# Mutating a nanobody against a bacterial CRM domain protein

The surface this nanobody covered on its target, a bacterial CRM domain-containing protein, combined helices, the edge of a strand and neighbouring loops. Acidic and basic side chains lay among hydrophobic ones.

Target sequence: MSTDPKHSAGLKGFQRTWLRGRAHPLKQVVQVGQGGVTDQVIEAVNAALLAHELIKVRLMRPDDKRGTANAVALRAGAELCGLVGHTAILYRAHPEKPKIVLPQKKEDATPD

Starting nanobody: EVQLVESGGGLVQAGGSLRLSCVASGISSSLYYMAWYRQPPGNERDWVATIRSSRPYSADSVKGRFTVSRDNAKNTLYLQMNSLEPEDTATYYCWDLSRSIWGQGTLVTVSS

Predicted structure:
Amino acid sequence: MSTDPKHSAGLKGFQRTWLRGRAHPLKQVVQVGQGGVTDQVIEAVNAALLAHELIKVRLMRPDDKRGTANAVALRAGAELCGLVGHTAILYRAHPEKPKIVLPQKKEDATPD
Amino acid sequence: EVQLVESGGGLVQAGGSLRLSCVASGISSSLYYMAWYRQPPGNERDWVATIRSSRPYSADSVKGRFTVSRDNAKNTLYLQMNSLEPEDTATYYCWDLSRSIWGQGTLVTVSS
Repeated sequence: MSTDPKHSAGLKGFQRTWLRGRAHPLKQVVQVGQGGVTDQVIEAVNAALLAHELIKVRLMRPDDKRGTANAVALRAGAELCGLVGHTAILYRAHPEKPKIVLPQKKEDATPD
Repeated sequence: EVQLVESGGGLVQAGGSLRLSCVASGISSSLYYMAWYRQPPGNERDWVATIRSSRPYSADSVKGRFTVSRDNAKNTLYLQMNSLEPEDTATYYCWDLSRSIWGQGTLVTVSS
């Protein structure tokens, strides 16, 4: 048996789209400033992911917004679900008490 | 209570290899989101590598030389360091992102 099947594969495309939709009403909870992706930023992102699983991170005037978003996701061990304007949408399931239930089939994820 | 203990540090000549271990105790679930950081003497901590499930990611400065891996049966995270250079001298820390816990560190000194 695999040791952690809920985290053994990345997100499917329809799951990323579903998560982006779910993120629409959320407020941004972490900012990445002119200092870039610092230890403090990653610690804040990690705490937010443990609390909420799905979060928005604001990128404050990034030189490379996609590169910055990817770096935050990579260092935090999170999935980058989307980048809307200067806002990165990150997802990471809580390892013991997951709250968000991902759709398992594409038809389960279709909004209408 | 979860605790992380790093080991395997020491003095090594340039070009040499070391394998660091990070053993987790007091856990009831897998080490899913884990990272290695290092702090060179007199400098800030630097990100070295992150492992999410079994998928590793590493900083450009160590890519191809350092490999992060995990042994689920032993609740142990490893960092295999090859082709060591004097600039790799640092205290190495493991970080359990899932639980937001840092280890105490293990010192690696690379001499010319």

Residues are numbered sequentially along each chain, without an antibody numbering scheme. Every structure and outcome here was computed, and none was confirmed by experiment.

In the starting model, the binder's CDR1 reached target D4, H7, R92 and E96, while CDR2 lay along target L74 and G77 to E79. CDR3 met target I42, E43, N46, A76, P95 and E96. From the framework, R45 formed salt bridges with target D39 and E43, and W47 rested on target R75. Each round mutated the best design so far, called the reference.

## Round 1: S29N/S98R

The predicted affinity conferred by S29N/S98R trailed far behind that of the starting design. Binder S29 in CDR1 had hydrogen-bonded to target E96, and S98 in CDR3 had rested against target P95. The variant could not be placed reliably on the target, and neither mutation could be blamed individually. Both were dropped.

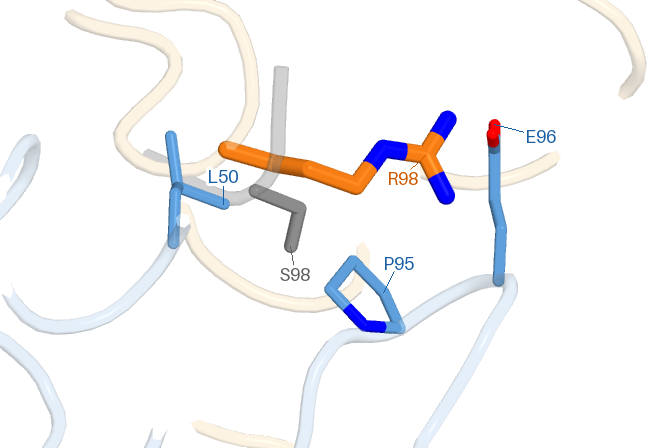
S98R near target L50, P95 and E96, with the old side chain gray, the new one orange and target residues blue. These views use one predicted model apiece and draw its polar contacts as dashes; the text goes by what most predictions agree on, which may be fewer bonds.

## Round 2: S53R

The binder bearing S53R was predicted to stick less well than the reference. The CDR2 serine had only grazed target H7 and S8. A long, charged arginine may have been hard to accommodate there, but the model settled on no trustworthy arrangement that could show why. Serine stayed.

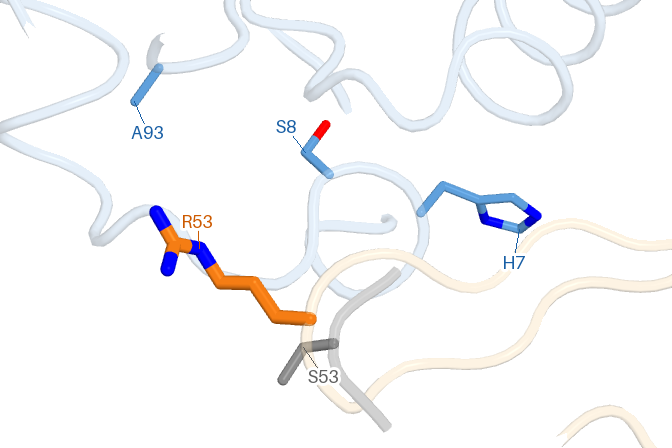
S53R beside target H7, S8 and A93.

## Round 3: S98Y

The S98Y variant's modelled affinity was higher than the reference's. Where serine had touched only target P95, tyrosine lay against L50, H94, P95 and E96 and hydrogen-bonded to E96. Binder Y32 also gained packing and a hydrogen bond with that glutamate, while binder R99 lost its salt bridge to it. The broad ring probably covered this loop better than a small serine could. S98Y was carried forward.

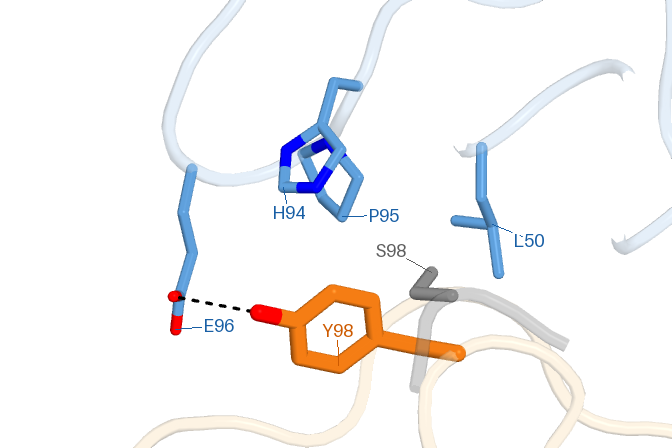
S98Y with target L50, H94, P95 and E96.

## Round 4: S54R

The S54R variant's affinity was estimated to be close to the reference's. Neither serine nor arginine at this CDR2 position made lasting contact with the target, which probably explains the indifference, although binder R52 gained packing against target E79. The mutation was not kept.

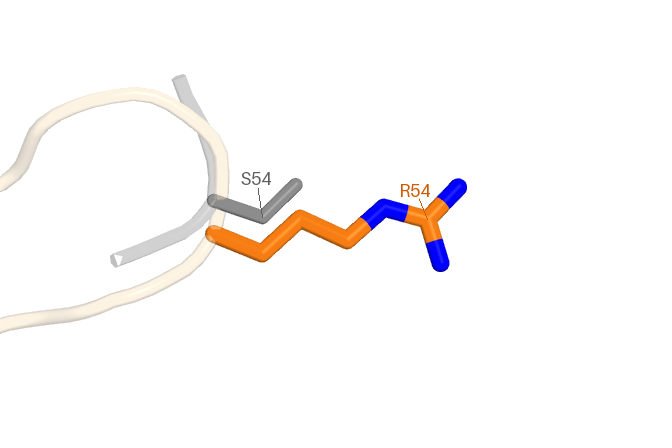
S54R, with no target residue near enough to be drawn.

## Round 5: R52S

R52S raised the predicted affinity. In CDR2, arginine had pressed against target G77, hydrogen-bonded to its backbone and formed a salt bridge with target E79, whereas serine merely brushed G77. The contacts did not explain the gain, though fitting a long, flexible side chain here may have cost more than it returned. R52S joined the reference.

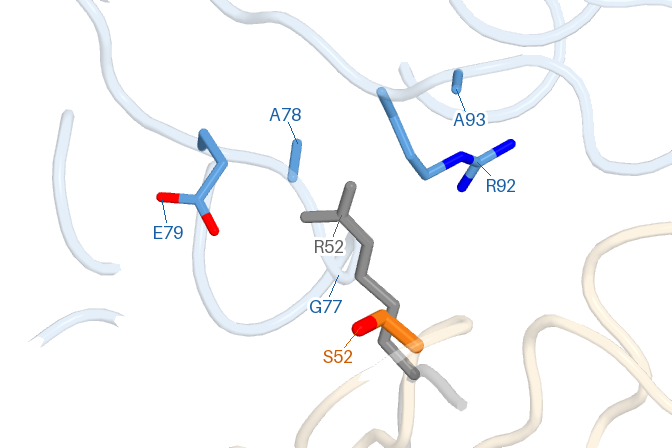
R52S near target G77, A78, E79 and R92.

## Round 6: Y98D

With Y98D engineered in, the binder was expected to be a much looser partner. Tyrosine's packing on target H94, P95 and E96 disappeared, along with its hydrogen bond, leaving aspartate in glancing contact with target N46, L50, R92 and P95. A short, negative side chain was probably a poor match for a proline surface next to a glutamate. Tyrosine stayed.

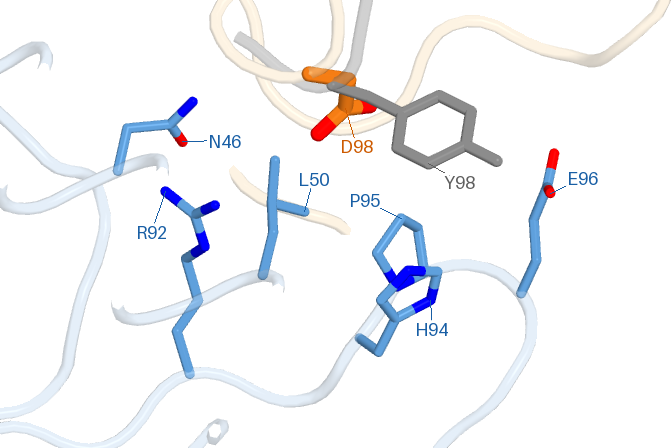
Y98D among target N46, L50, R92, H94, P95 and E96.

## Round 7: S52I

The computed affinity conferred by S52I fell far short of the reference's. Isoleucine sat more firmly on target G77 than serine had, but binder Y32 lost its hydrogen bond to target E96, and binder R45 its salt bridge to target D39. A bulky nonpolar group against this backbone may have shifted the whole nanobody. The mutation was discarded.

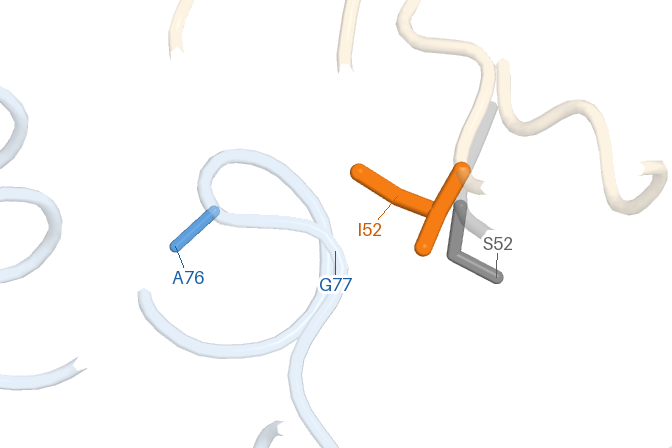
S52I next to target A76 and G77.

## Round 8: T50S

The binder bearing T50S was predicted to stick far worse than the reference. This CDR2 threonine had hydrogen-bonded to the backbone of target R75. Serine only skimmed target L74 and R75, although binder Y98 gained contact with target L50. Since both side chains carry a hydroxyl, threonine's methyl group may have held it in position to bond. Threonine remained.

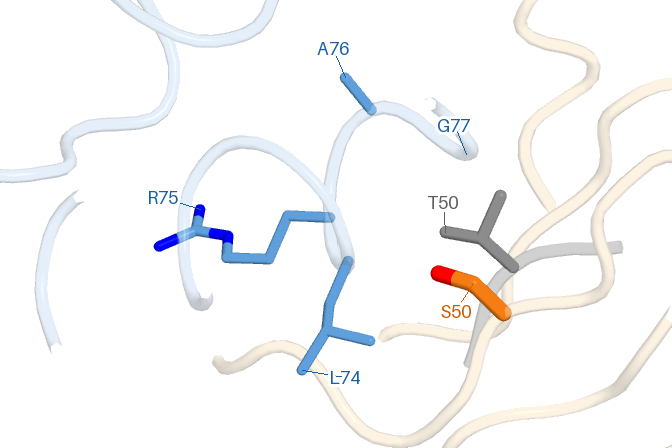
T50S alongside target L74, R75, A76 and G77.

## Round 9: Y32A/W95Y

The Y32A/W95Y variant's modelled affinity was lower than the reference's. In CDR1, alanine kept the contact with target P95 but lost tyrosine's packing and hydrogen bond with E96. In CDR3, tryptophan had covered target I42 and E43, while its smaller replacement found no stable contact. Binder Y98 again picked up target L50. Either loss could have driven the decline, and neither mutation was retained.

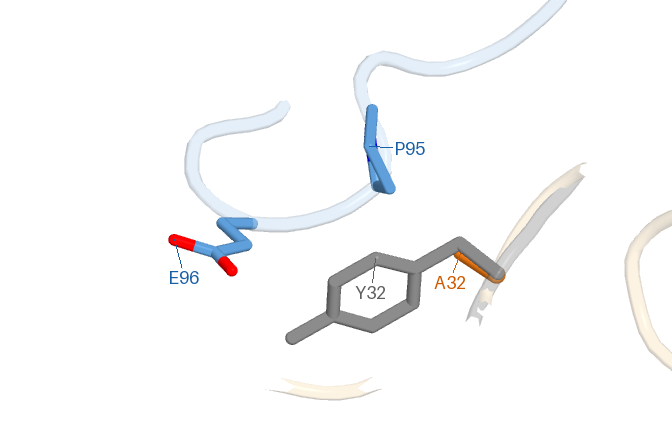
Y32A facing target P95 and E96.

## Round 10: Y57T

The Y57T variant's affinity was estimated to be higher than the reference's. This CDR2 tyrosine had lain on target L74 and G77. Threonine still touched L74 and added a hydrogen bond to its backbone. Binder S52 also gained one to the backbone of target G77, while binder L97 lost contact with target A76. The shorter side chain may have let CDR2 settle against the target's main chain. Y57T was adopted.

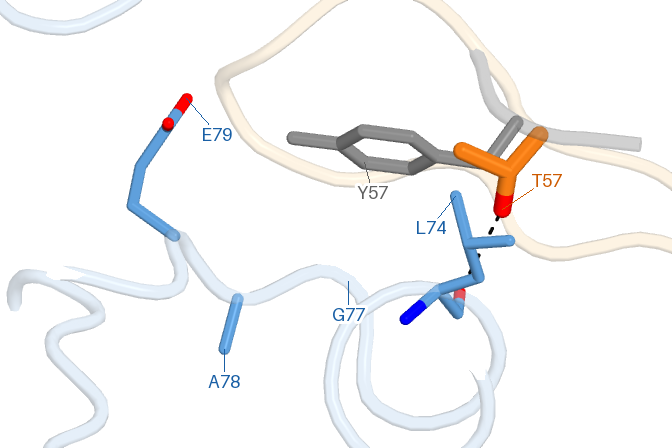
Y57T with target L74, G77, A78 and E79.

## Round 11: S54M/L97M

Together, S54M/L97M raised the predicted affinity. Binder S54 had been at the fringe of target H7 and E79, whereas methionine nestled against A78 and E79. In CDR3, M97 preserved leucine's packing and backbone hydrogen bond with target N46 and also reached A76. Binder Y98 lost its packing on target E96. Flexible, nonpolar methionines plausibly fitted these surfaces well, but their contributions could not be separated. Both were carried forward.

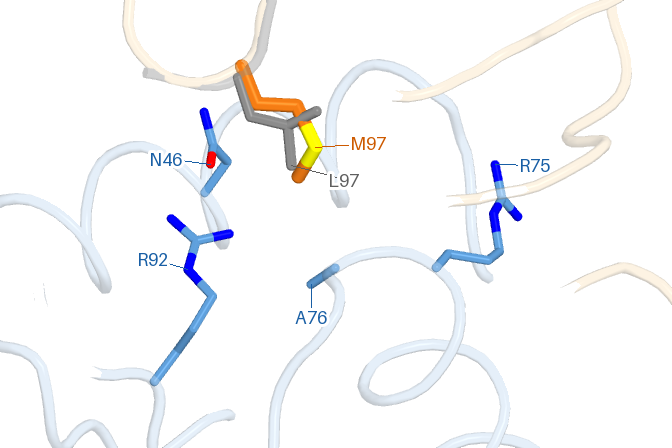
L97M near target N46, R75, A76 and R92.

## Round 12: Y98F

With Y98F, the binder was expected to be about as tight a partner as the reference. Phenylalanine lacked the hydroxyl that had bonded to target E96, but it lay against H94, P95 and E96. That hydrogen bond therefore seemed dispensable. The reference kept its tyrosine.

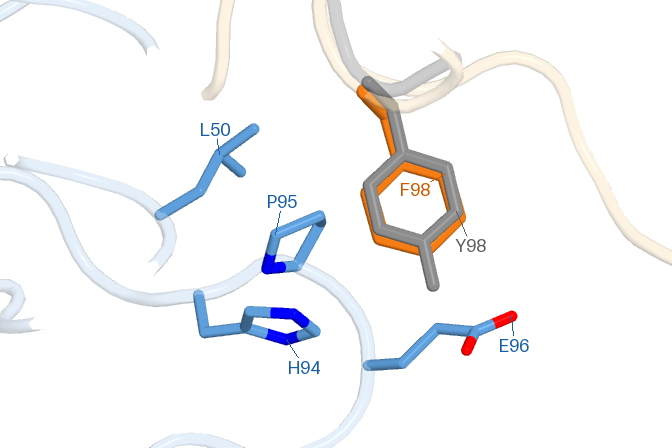
Y98F with target L50, H94, P95 and E96.

## Round 13: Y98M

The computed affinity conferred by Y98M roughly equalled the reference's. Methionine also gave up the hydrogen bond to target E96 while still covering H94 and P95. This suggested that the site needed a sizeable, largely nonpolar side chain, aromatic or not. The reference was unchanged.

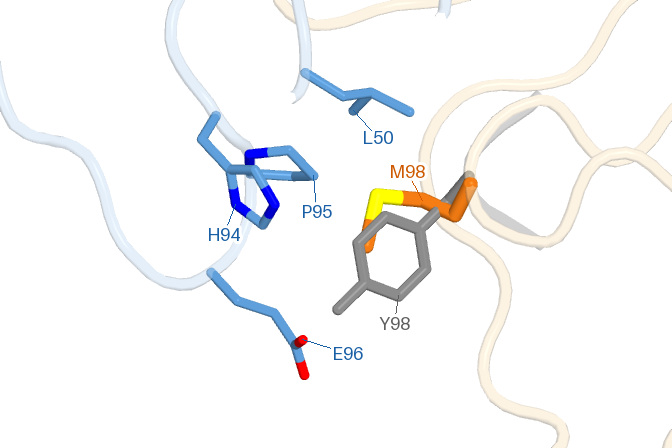
Y98M beside target L50, H94, P95 and E96.

## Round 14: S52T

The binder bearing S52T was predicted to stick about as well as the reference. Threonine kept serine's packing and hydrogen bond at the target G77 backbone and also touched target R92, while binder T50 gained packing on target R75. Set beside arginine and isoleucine, this suggested a preference for a small side chain with a hydroxyl. Serine was retained.

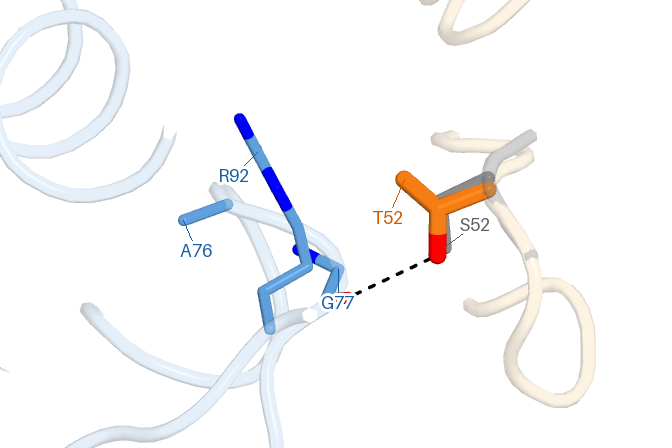
S52T near target A76, G77 and R92.

## Round 15: T50P

The T50P variant's modelled affinity was far lower than the reference's. Proline had no hydroxyl to reproduce threonine's hydrogen bond to the target R75 backbone, and its ring may also have distorted the binder's own backbone. No dependable binding arrangement emerged, so the cause remained uncertain. Threonine stayed.

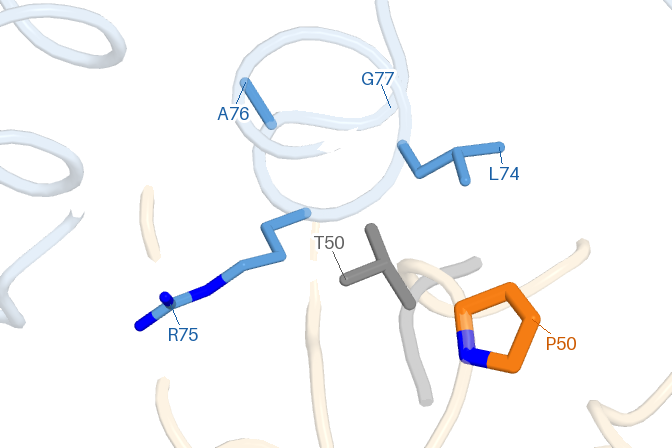
T50P, laid onto the earlier design's pose, beside target L74, R75, A76 and G77.

## Round 16: Y32K

The Y32K variant's affinity was estimated to be near the reference's. Like tyrosine, lysine stretched across target P95 and E96, with a salt bridge to E96 replacing the hydrogen bond. Binder S29 gained a hydrogen bond to that glutamate, and binder Y98 regained packing on it. A long side chain with a polar tip seemed to serve in either form. Y32K was not adopted.

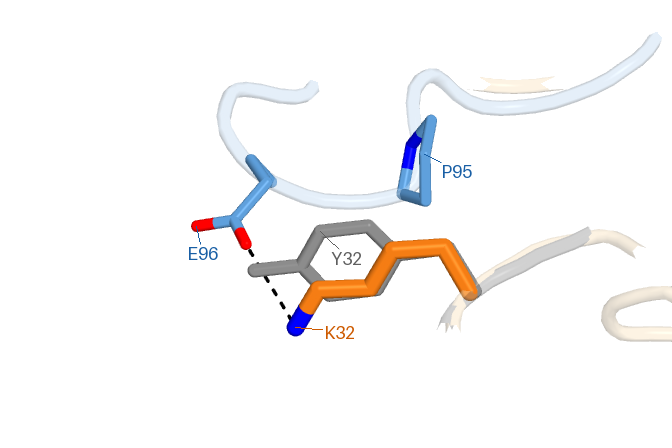
Y32K facing target P95 and E96.

## The final design

The best design carried R52S/S54M/Y57T/L97M/S98Y. It was predicted to bind far better than the starting nanobody, with a confidently modelled interface.

Final nanobody: EVQLVESGGGLVQAGGSLRLSCVASGISSSLYYMAWYRQPPGNERDWVATISSMRPTSADSVKGRFTVSRDNAKNTLYLQMNSLEPEDTATYYCWDMYRSIWGQGTLVTVSS

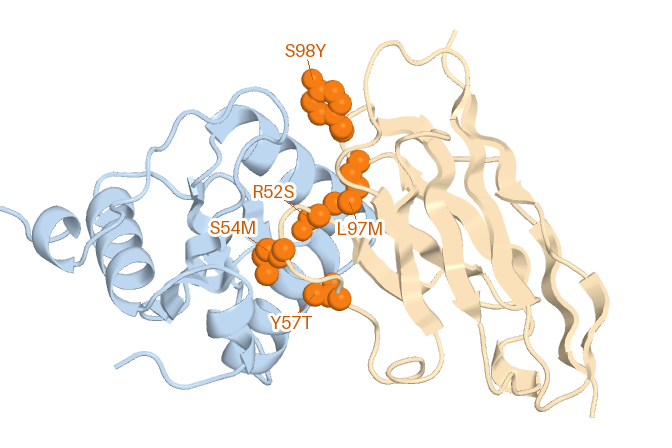
The whole final complex, with the target pale blue, the binder pale orange and side chains that differ from the start as orange spheres.

## What this target wants from a binder

Along the target backbone from L74 to G77, the predictions favored small hydroxyl-bearing binder residues: threonine at 50 and 57, and serine or threonine at 52. On the target's H94 to E96 loop, they favored tyrosine, phenylalanine or methionine at binder position 98, with tyrosine or lysine at 32 reaching E96.

Methionines at binder positions 54 and 97, favored as a pair, covered target A78 and E79, and N46 and A76, respectively. Binder W95 lay on target I42, E43 and N46. Binder Y33, Y37, R45 and W47 completed the interface but were never varied.

The predictions argued against serine or proline at binder position 50, arginine or isoleucine at 52, arginine at 53, aspartate at 98, and the pairs S29N/S98R and Y32A/W95Y. Overall, they favored close packing and short hydrogen bonds to the target's backbone over added charge.